Student: Which surface of the target, bacterial peptide deformylase, does this 64-residue minibinder cover?

The target sequence is: MKFEIRISMQRRELVIRNVMLKIIKYPDDFLRKKSEEVKDFKDPQIAKLVSDMLKTMEAEKGIGLAAPQVNSSLRICVVRVDNTAHILINPKIKSFSRKKEVFEEGCLSFPGKFFPVERPVKVKIKAKDLDGRKIKIKAEGLLARVLQHEIDHLDGVLIIDRIVK

The starting binder is: MSLRERLRAFIEFLTHGTGAMVRQELRRLLRRTAGASEEEFREALERYFAQFPQFEDDLEEIER

In silico complex, binder last:
């Protein structure tokens, strides 16, 4: 089940791509709310939100986006690394590696800012796809970092909470 | 400007969102390819960017 939406700016005549969804910026309190699990996967608003999030992420040159950043309380995030779009509904981190690394992280909700953040280098994640089917991800490196970053958003955790001095 | 100089400029421009997380990896690429020919560097650059369809137009701009 591979549905890859590749929208190349080279193929579009329209050069101006408005951000499909508005990005919520820190210190808006909405970013601190805990997301609610998706229960009705047949609700067409779920697929529409995911599609709009993917377009917004691409337009903003992001590699990850979480639903709270676009004013949704749903437990959904998207990540694009390894030439693959990862759509995670109701994600849960099942395990973390003991080894950690410090990496500079940016966030669309903190425009123009970077912070050093320490995270486990590997994670195992369970989630649901758009059809409500179980998926498992064993991630390392950049993918592991981005997934943890986006899942933090779903719990109201921001990169400023994890800054290393 | 050389290809390496254009990549350095892109890295400095890459200051927003989660896309900025690739900056450190691109800096490592520059260091690991310091002795490479321009062709070898171009191939390494293209291989790295293949992971990120959202950066296809940026790669084209860098390679201009």
């Amino acid at each position: 089940m591979k549905f890859e939406i590749r929208i190349s700016m080279q193929r579009r005549e329209l050069v101006i791509r408005n951000v499909m969804l508005k990005i919520i910026k820190y210190p808006d309190d909405f970013l601190r709310k805990k997301s609610e699990e998706v229960k009705d996967f047949k609700d067409p608003q779920i697929a529409k939100l995911v599609s709009d999030m993917l377009k917004t992420m691409e337009a903003e040159k992001g590699i990850g986006l979480a639903a709270p950043q676009v004013n949704s309380s749903l437990r959904i995030c998207v990540v694009r690394v390894d030439n693959t779009a990862h759509i995670l509904i109701n994600p849960k981190i099942k395990s973390f590696s003991r080894k950690k690394e410090v990496f500079e992280e940016g966030c669309l909700s903190f425009p123009g800012k970077f912070f050093p953040v320490e995270r486990p280098v590997k994670v195992k994640i369970k989630a649901k796809d758009l059809d409500g089917r179980k998926i498992k991800i064993k991630a390392e490196g950049l993918l592991a970092r981005v997934l943890q970053h986006e899942i933090d958003h779903l719990d109201g955790v921001l990169i400023i909470d994890r800054i290393v001095k | 400007m050389s290809l390496r100089e254009r990549l350095r400029a892109f890295i400095e421009f890459l200051t927003h969102g989660t896309g900025a997380m690739v900056r450190q990896e691109l800096r490592r690429l520059l260091r690991r390819t310091a002795g490479a020919s321009e062709e070898e560097f171009r191939e390494a650059l293209e291989r790295y960017f293949a992971q990120f369809p959202q950066f296809e137009d940026d790669l084209e701009e860098i390679e201009r």

Tutor: It covers a patch where the target's I63, V81 and L142 offer nonpolar surface, extending to H149, F103 and F114. The binder meets it mainly with helix 2 and the loop after helix 3. Every structure here, and every rise or fall in binding, is a computational estimate rather than a measurement.

Student: The first step changes the binder's T to G at position 18 and E to D at position 56. Is this variant a weaker or stronger partner?

Tutor: Weaker, the prediction suggests, so the starting design remains our reference, the best so far. Binder T18 hydrogen-bonds to the backbone of target I63 and G64 and rests against H149, whereas binder E56 has no lasting contact. The variant cannot be placed reliably. Losing threonine's hydroxyl is a plausible cause, but the mutations are not separated.

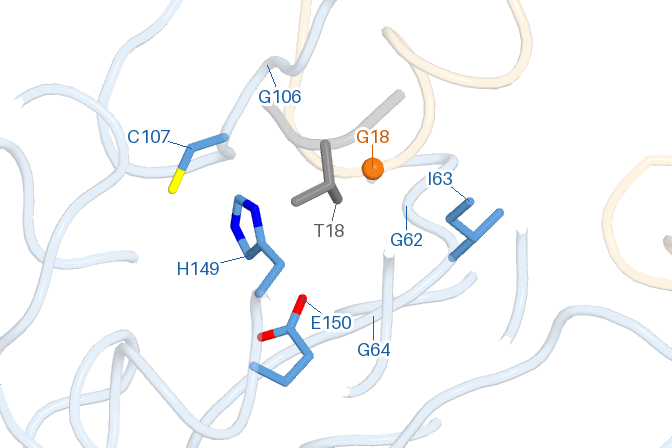
T to G at position 18, with the old side chain gray, the new residue orange, and target residues including I63, G64 and H149 blue. Here and below, any dashes link polar atoms that lie close in one sampled model; the discussion ignores those that don't recur across predictions.

Student: How does binding compare after Q to M at position 54 and F to L at position 55?

Tutor: It is predicted to be weaker than the reference's. Binder Q54 hydrogen-bonds with target K61, G62 and R80, while binder F55 lies against target K61 and I63. No dependable arrangement emerges, and either the lost amide or the lost ring could be responsible.

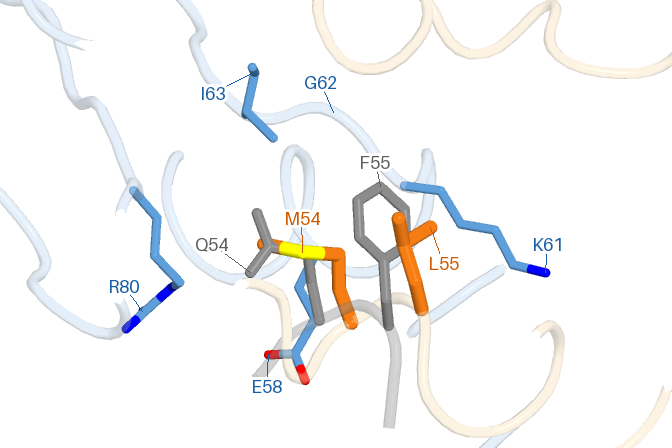
Q to M at position 54 and F to L at position 55, with target K61, G62, I63 and R80.

Student: What's the verdict on E to M at position 25 with F to V at position 52?

Tutor: Unfavorable: weaker modelled binding. Binder E25 touches target F103 and L142, and binder F52 covers target I63, V81 and L142. Valine may be too short to span that patch, though the variant's placement is uncertain and both mutations could contribute.

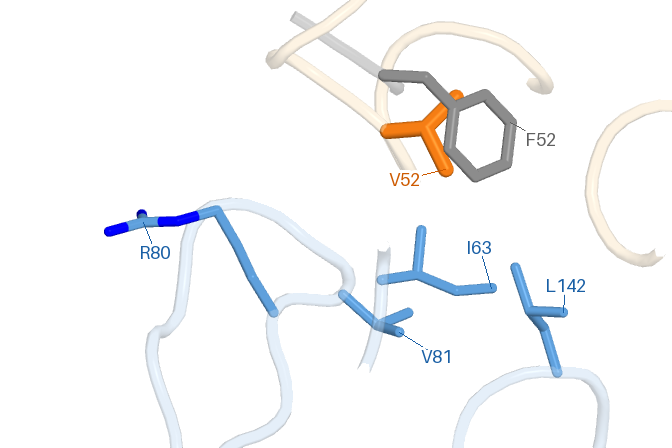
F to V at position 52, with target I63, V81 and L142.

Student: Does G to F at position 17 gain affinity?

Tutor: No, it greatly reduces predicted affinity. Binder G17, in the loop before helix 2, just grazes target G106, C107 and L108. The variant finds no convincing fit, perhaps because the ring lacks room or the loop needs glycine's flexibility.

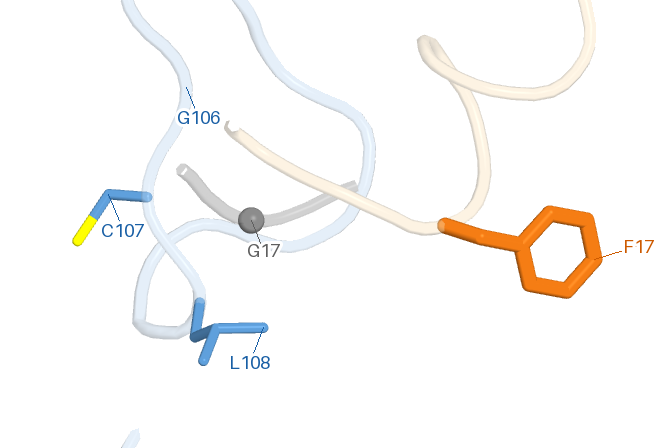
G to F at position 17, overlaid on the reference pose beside target G106, C107 and L108.

Student: Is binding worse with A to Q at position 50 and D to F at position 57?

Tutor: Yes, it is computed to be far worse, with no reliable placement. Binder A50 only brushes target N83, and binder D57 has no steady partner, so the contacts do not explain this.

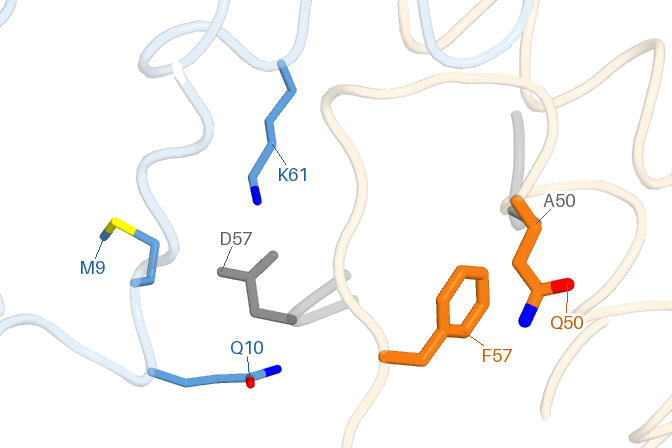
A to Q at position 50 and D to F at position 57, overlaid on the reference pose with target M9, Q10 and K61.

Student: Explain what V to M at position 22 does.

Tutor: It enhances predicted binding and becomes the reference. On helix 2, valine hardly reaches target I63 and L142, while the longer methionine settles against I63. Binder M21 gives up its own contact there, and binder Q24 gains a hydrogen bond to the backbone of target V102. The extra nonpolar reach probably suits this spot.

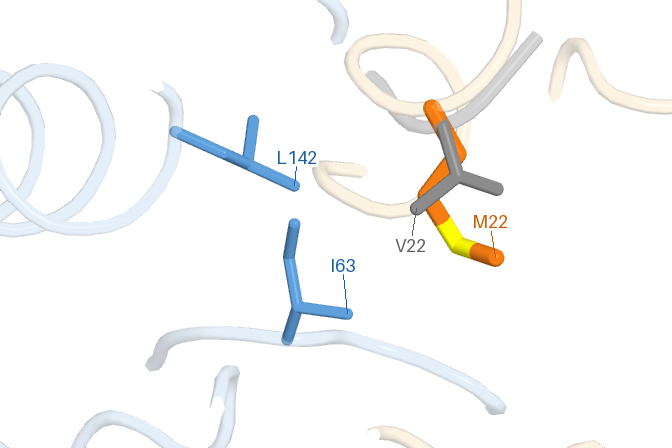
V to M at position 22, with target I63 and L142.

Student: Do F to E at position 13 and Q to N at position 51 make a weaker or stronger partner?

Tutor: Stronger, by the prediction, and both carry forward. Position 13, in helix 1, has no steady target contact before or after. At position 51, in helix 3, a backbone hydrogen bond with target N83 gives way to packing against D82. That exchange does not clearly explain the gain, and neither mutation can claim it alone.

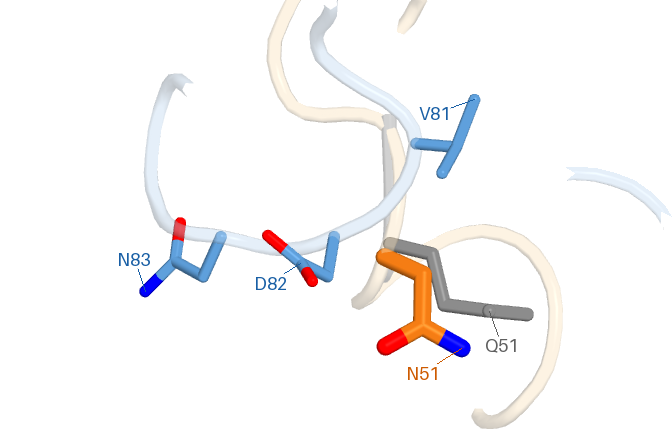
Q to N at position 51, with target V81, D82 and N83.

Student: Describe binding after T to L at position 18 and N to H at position 51.

Tutor: It is expected to be much weaker than the reference's, and the complex is poorly defined. Leucine has no hydroxyl to offer the backbone of target I63 and G64, while histidine may disturb the contact with target D82. Either could matter.

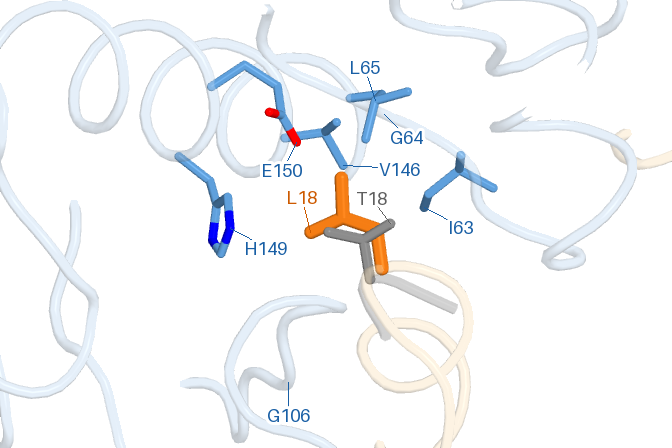
T to L at position 18, with target I63, G64 and H149.

Student: What's the verdict on F to Q at position 52?

Tutor: Very unfavorable: much weaker predicted binding, without a trustworthy pose. This step isolates position 52. A polar amide is probably a poor substitute for an aromatic ring against target I63, V81 and L142.

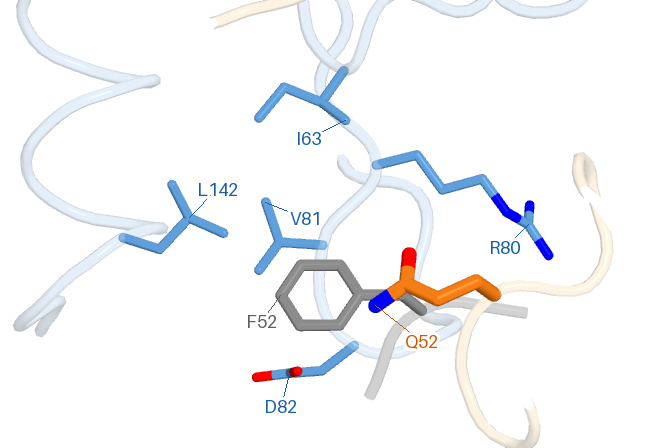
F to Q at position 52, with target I63, V81 and L142.

Student: Is A to V at position 20 a gain-of-affinity mutation?

Tutor: Yes, computed affinity improves, giving a new reference. Alanine, on helix 2, only skims target E104, G106 and F114, whereas valine fits against these and E105. Its branched side chain seems to fill spare space, outweighing a lost hydrogen bond between binder H16 and target E60.

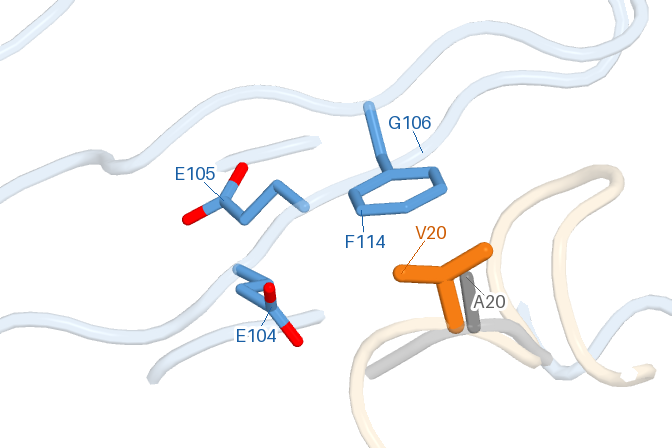
A to V at position 20, with target E104, E105, G106 and F114.

Student: Is binding worse with R to P at position 23?

Tutor: Yes, far worse in the model, which finds no settled pose. Binder R23 forms a salt bridge with target E104 and leans on F114. Proline removes the positive charge and probably distorts helix 2 as well.

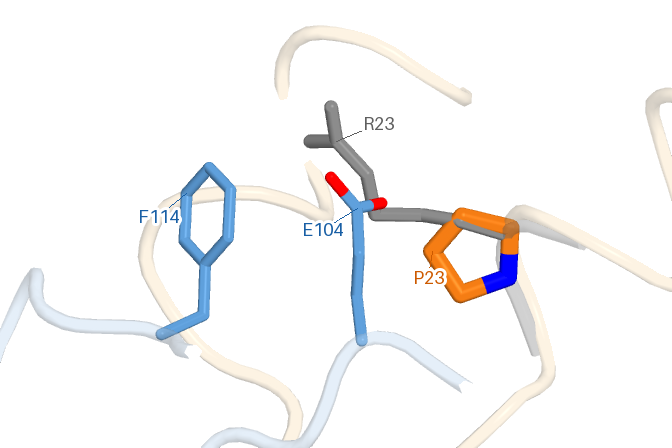
R to P at position 23, overlaid on the reference pose beside target E104 and F114.

Student: What does T to W at position 18 do?

Tutor: It severely impairs predicted binding and leaves the placement uncertain. Like glycine and leucine, tryptophan lacks threonine's hydroxyl. Together, these variants suggest that the site by target I63, G64 and H149 prefers a compact hydrogen-bonding side chain.

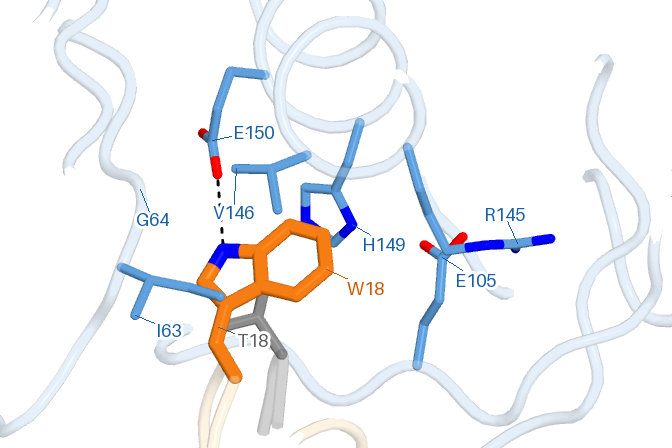
T to W at position 18, with target I63, G64, V146 and H149.

Student: Do G to E at position 17 and A to E at position 50 give a weaker or stronger partner?

Tutor: Much weaker, the prediction indicates, with no clear docking arrangement. Small residues lightly touching target G106 to L108 and N83 become larger and charged. Crowding or loop strain at position 17 would also fit the phenylalanine result, but position 50 may contribute.

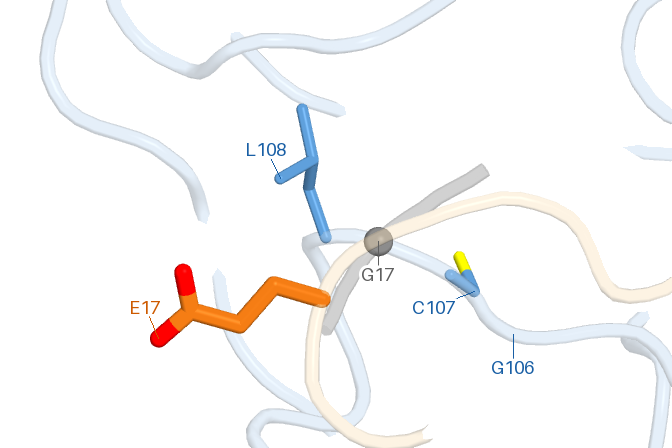
G to E at position 17, overlaid on the reference pose beside target G106, C107 and L108.

Student: How does Q to R at position 54 compare with the reference?

Tutor: It is modelled to bind far more weakly. Glutamine hydrogen-bonds to the backbone of target G62 and R80, and the arginine variant has no dependable pose. Its positive charge may be unwelcome near target K61 and R80.

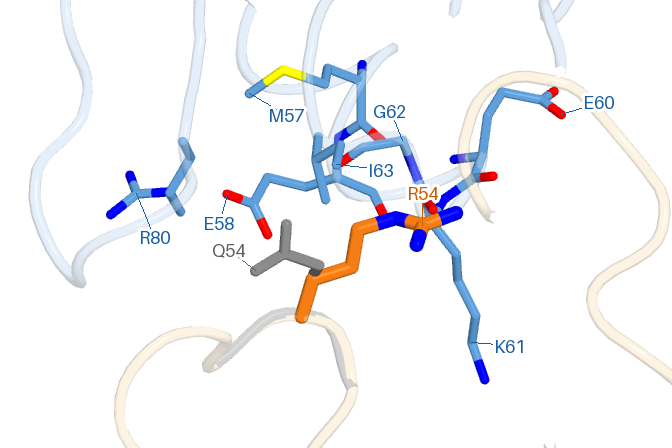
Q to R at position 54, overlaid on the reference pose with target E58, K61, G62 and R80.

Student: What's the verdict on N to Y at position 51?

Tutor: Strongly unfavorable: much weaker computed binding. Both residues lie against target D82, so the contacts leave the drop unexplained.

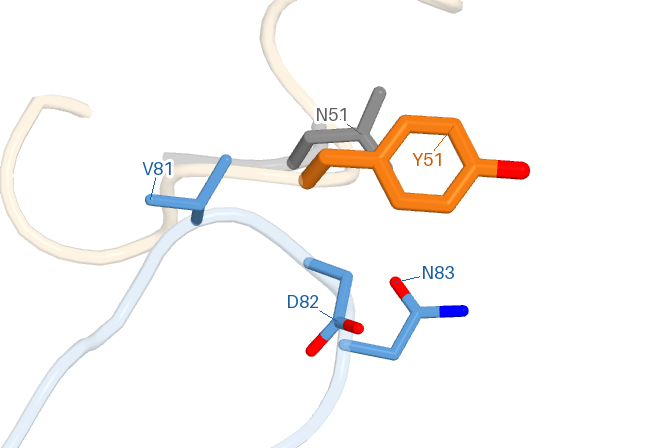
N to Y at position 51, with target V81, D82 and N83.

Student: Do H to N at position 16 and Q to M at position 54 gain affinity?

Tutor: Yes, predicted affinity improves, and both enter the reference. In the loop before helix 2, binder H16 touches target L108 and P111; asparagine instead meets target G112 and hydrogen-bonds to its backbone. Binder M54 trades glutamine's hydrogen bonds for packing against target E58, K61, I63 and R80, plausibly using the hydrocarbon stems of the charged residues. A backbone bond between binder N51 and target N83, present again before this step, is lost.

M54 also appears in the earlier losing pair with L55. Its companion and background differ there, so its own contribution remains unknown.

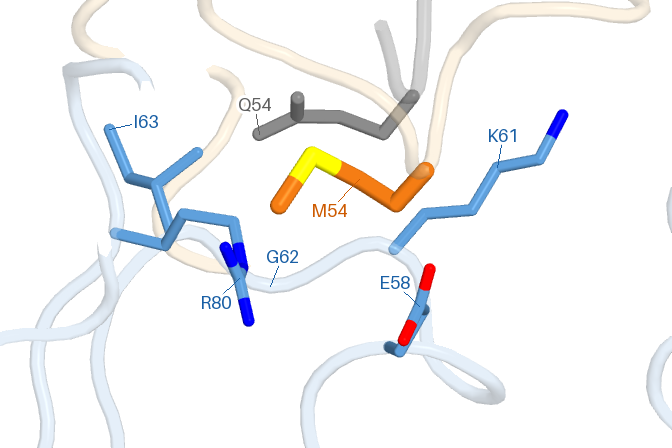
Q to M at position 54, with target E58, K61, I63 and R80.

Student: Is binding worse with V to A at position 20?

Tutor: Yes, it is predicted to be far worse, so valine stays. Its packing against target E104, E105, G106 and F114 shrinks to glancing contact with E104 and G106, and binder N16 stops packing against target G112. This reversal supports the idea that valine fills useful space.

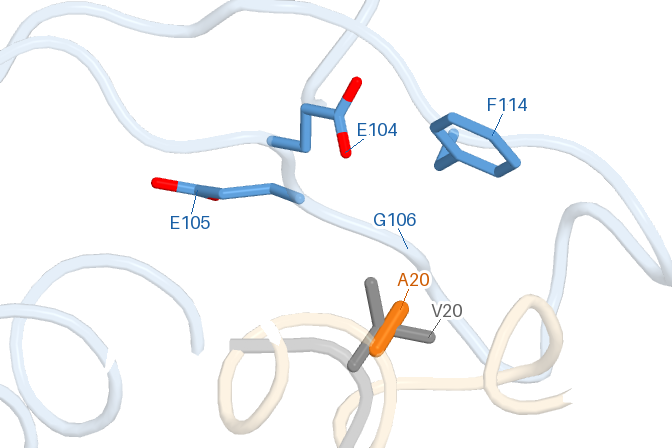
V to A at position 20, with target E104, E105, G106 and F114.

Student: Which design is best overall?

Tutor: The one carrying E13, N16, V20, M22, N51 and M54. It is predicted to bind far better than the start, with a confidently modelled interface.

Its sequence is: MSLRERLRAFIEELTNGTGVMMRQELRRLLRRTAGASEEEFREALERYFANFPMFEDDLEEIER

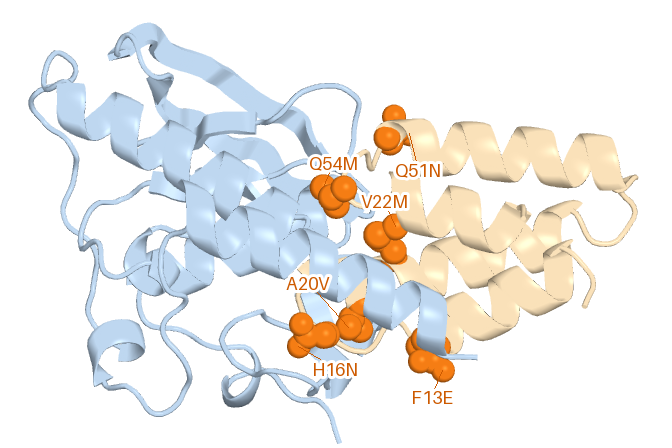
The whole final complex, with the target pale blue, the binder pale orange, and side chains that differ from the start as orange spheres.

Student: What does this target want from a binder?

Tutor: The predictions favor well-fitted nonpolar side chains: binder V20 against target E104 to G106 and F114, binder M22 against target I63, and binder F52 across target I63, V81 and L142. They also favor glycine at binder position 17 and threonine at 18, where it can hydrogen-bond to the target's backbone. Single mutations support each of these choices.

Around that center, the model pairs binder R23 and R27 with target E104, binder R28 with target E101, and binder D57 and D58 with target R11 and K61, respectively, though no step cleanly isolates these charges. Binder E13 with N51, and N16 with M54, are favored as pairs.

The predictions argue against large residues at binder positions 17 and 18, shrinking V20, a polar amide at 52, proline at 23, tyrosine at 51 and arginine at 54.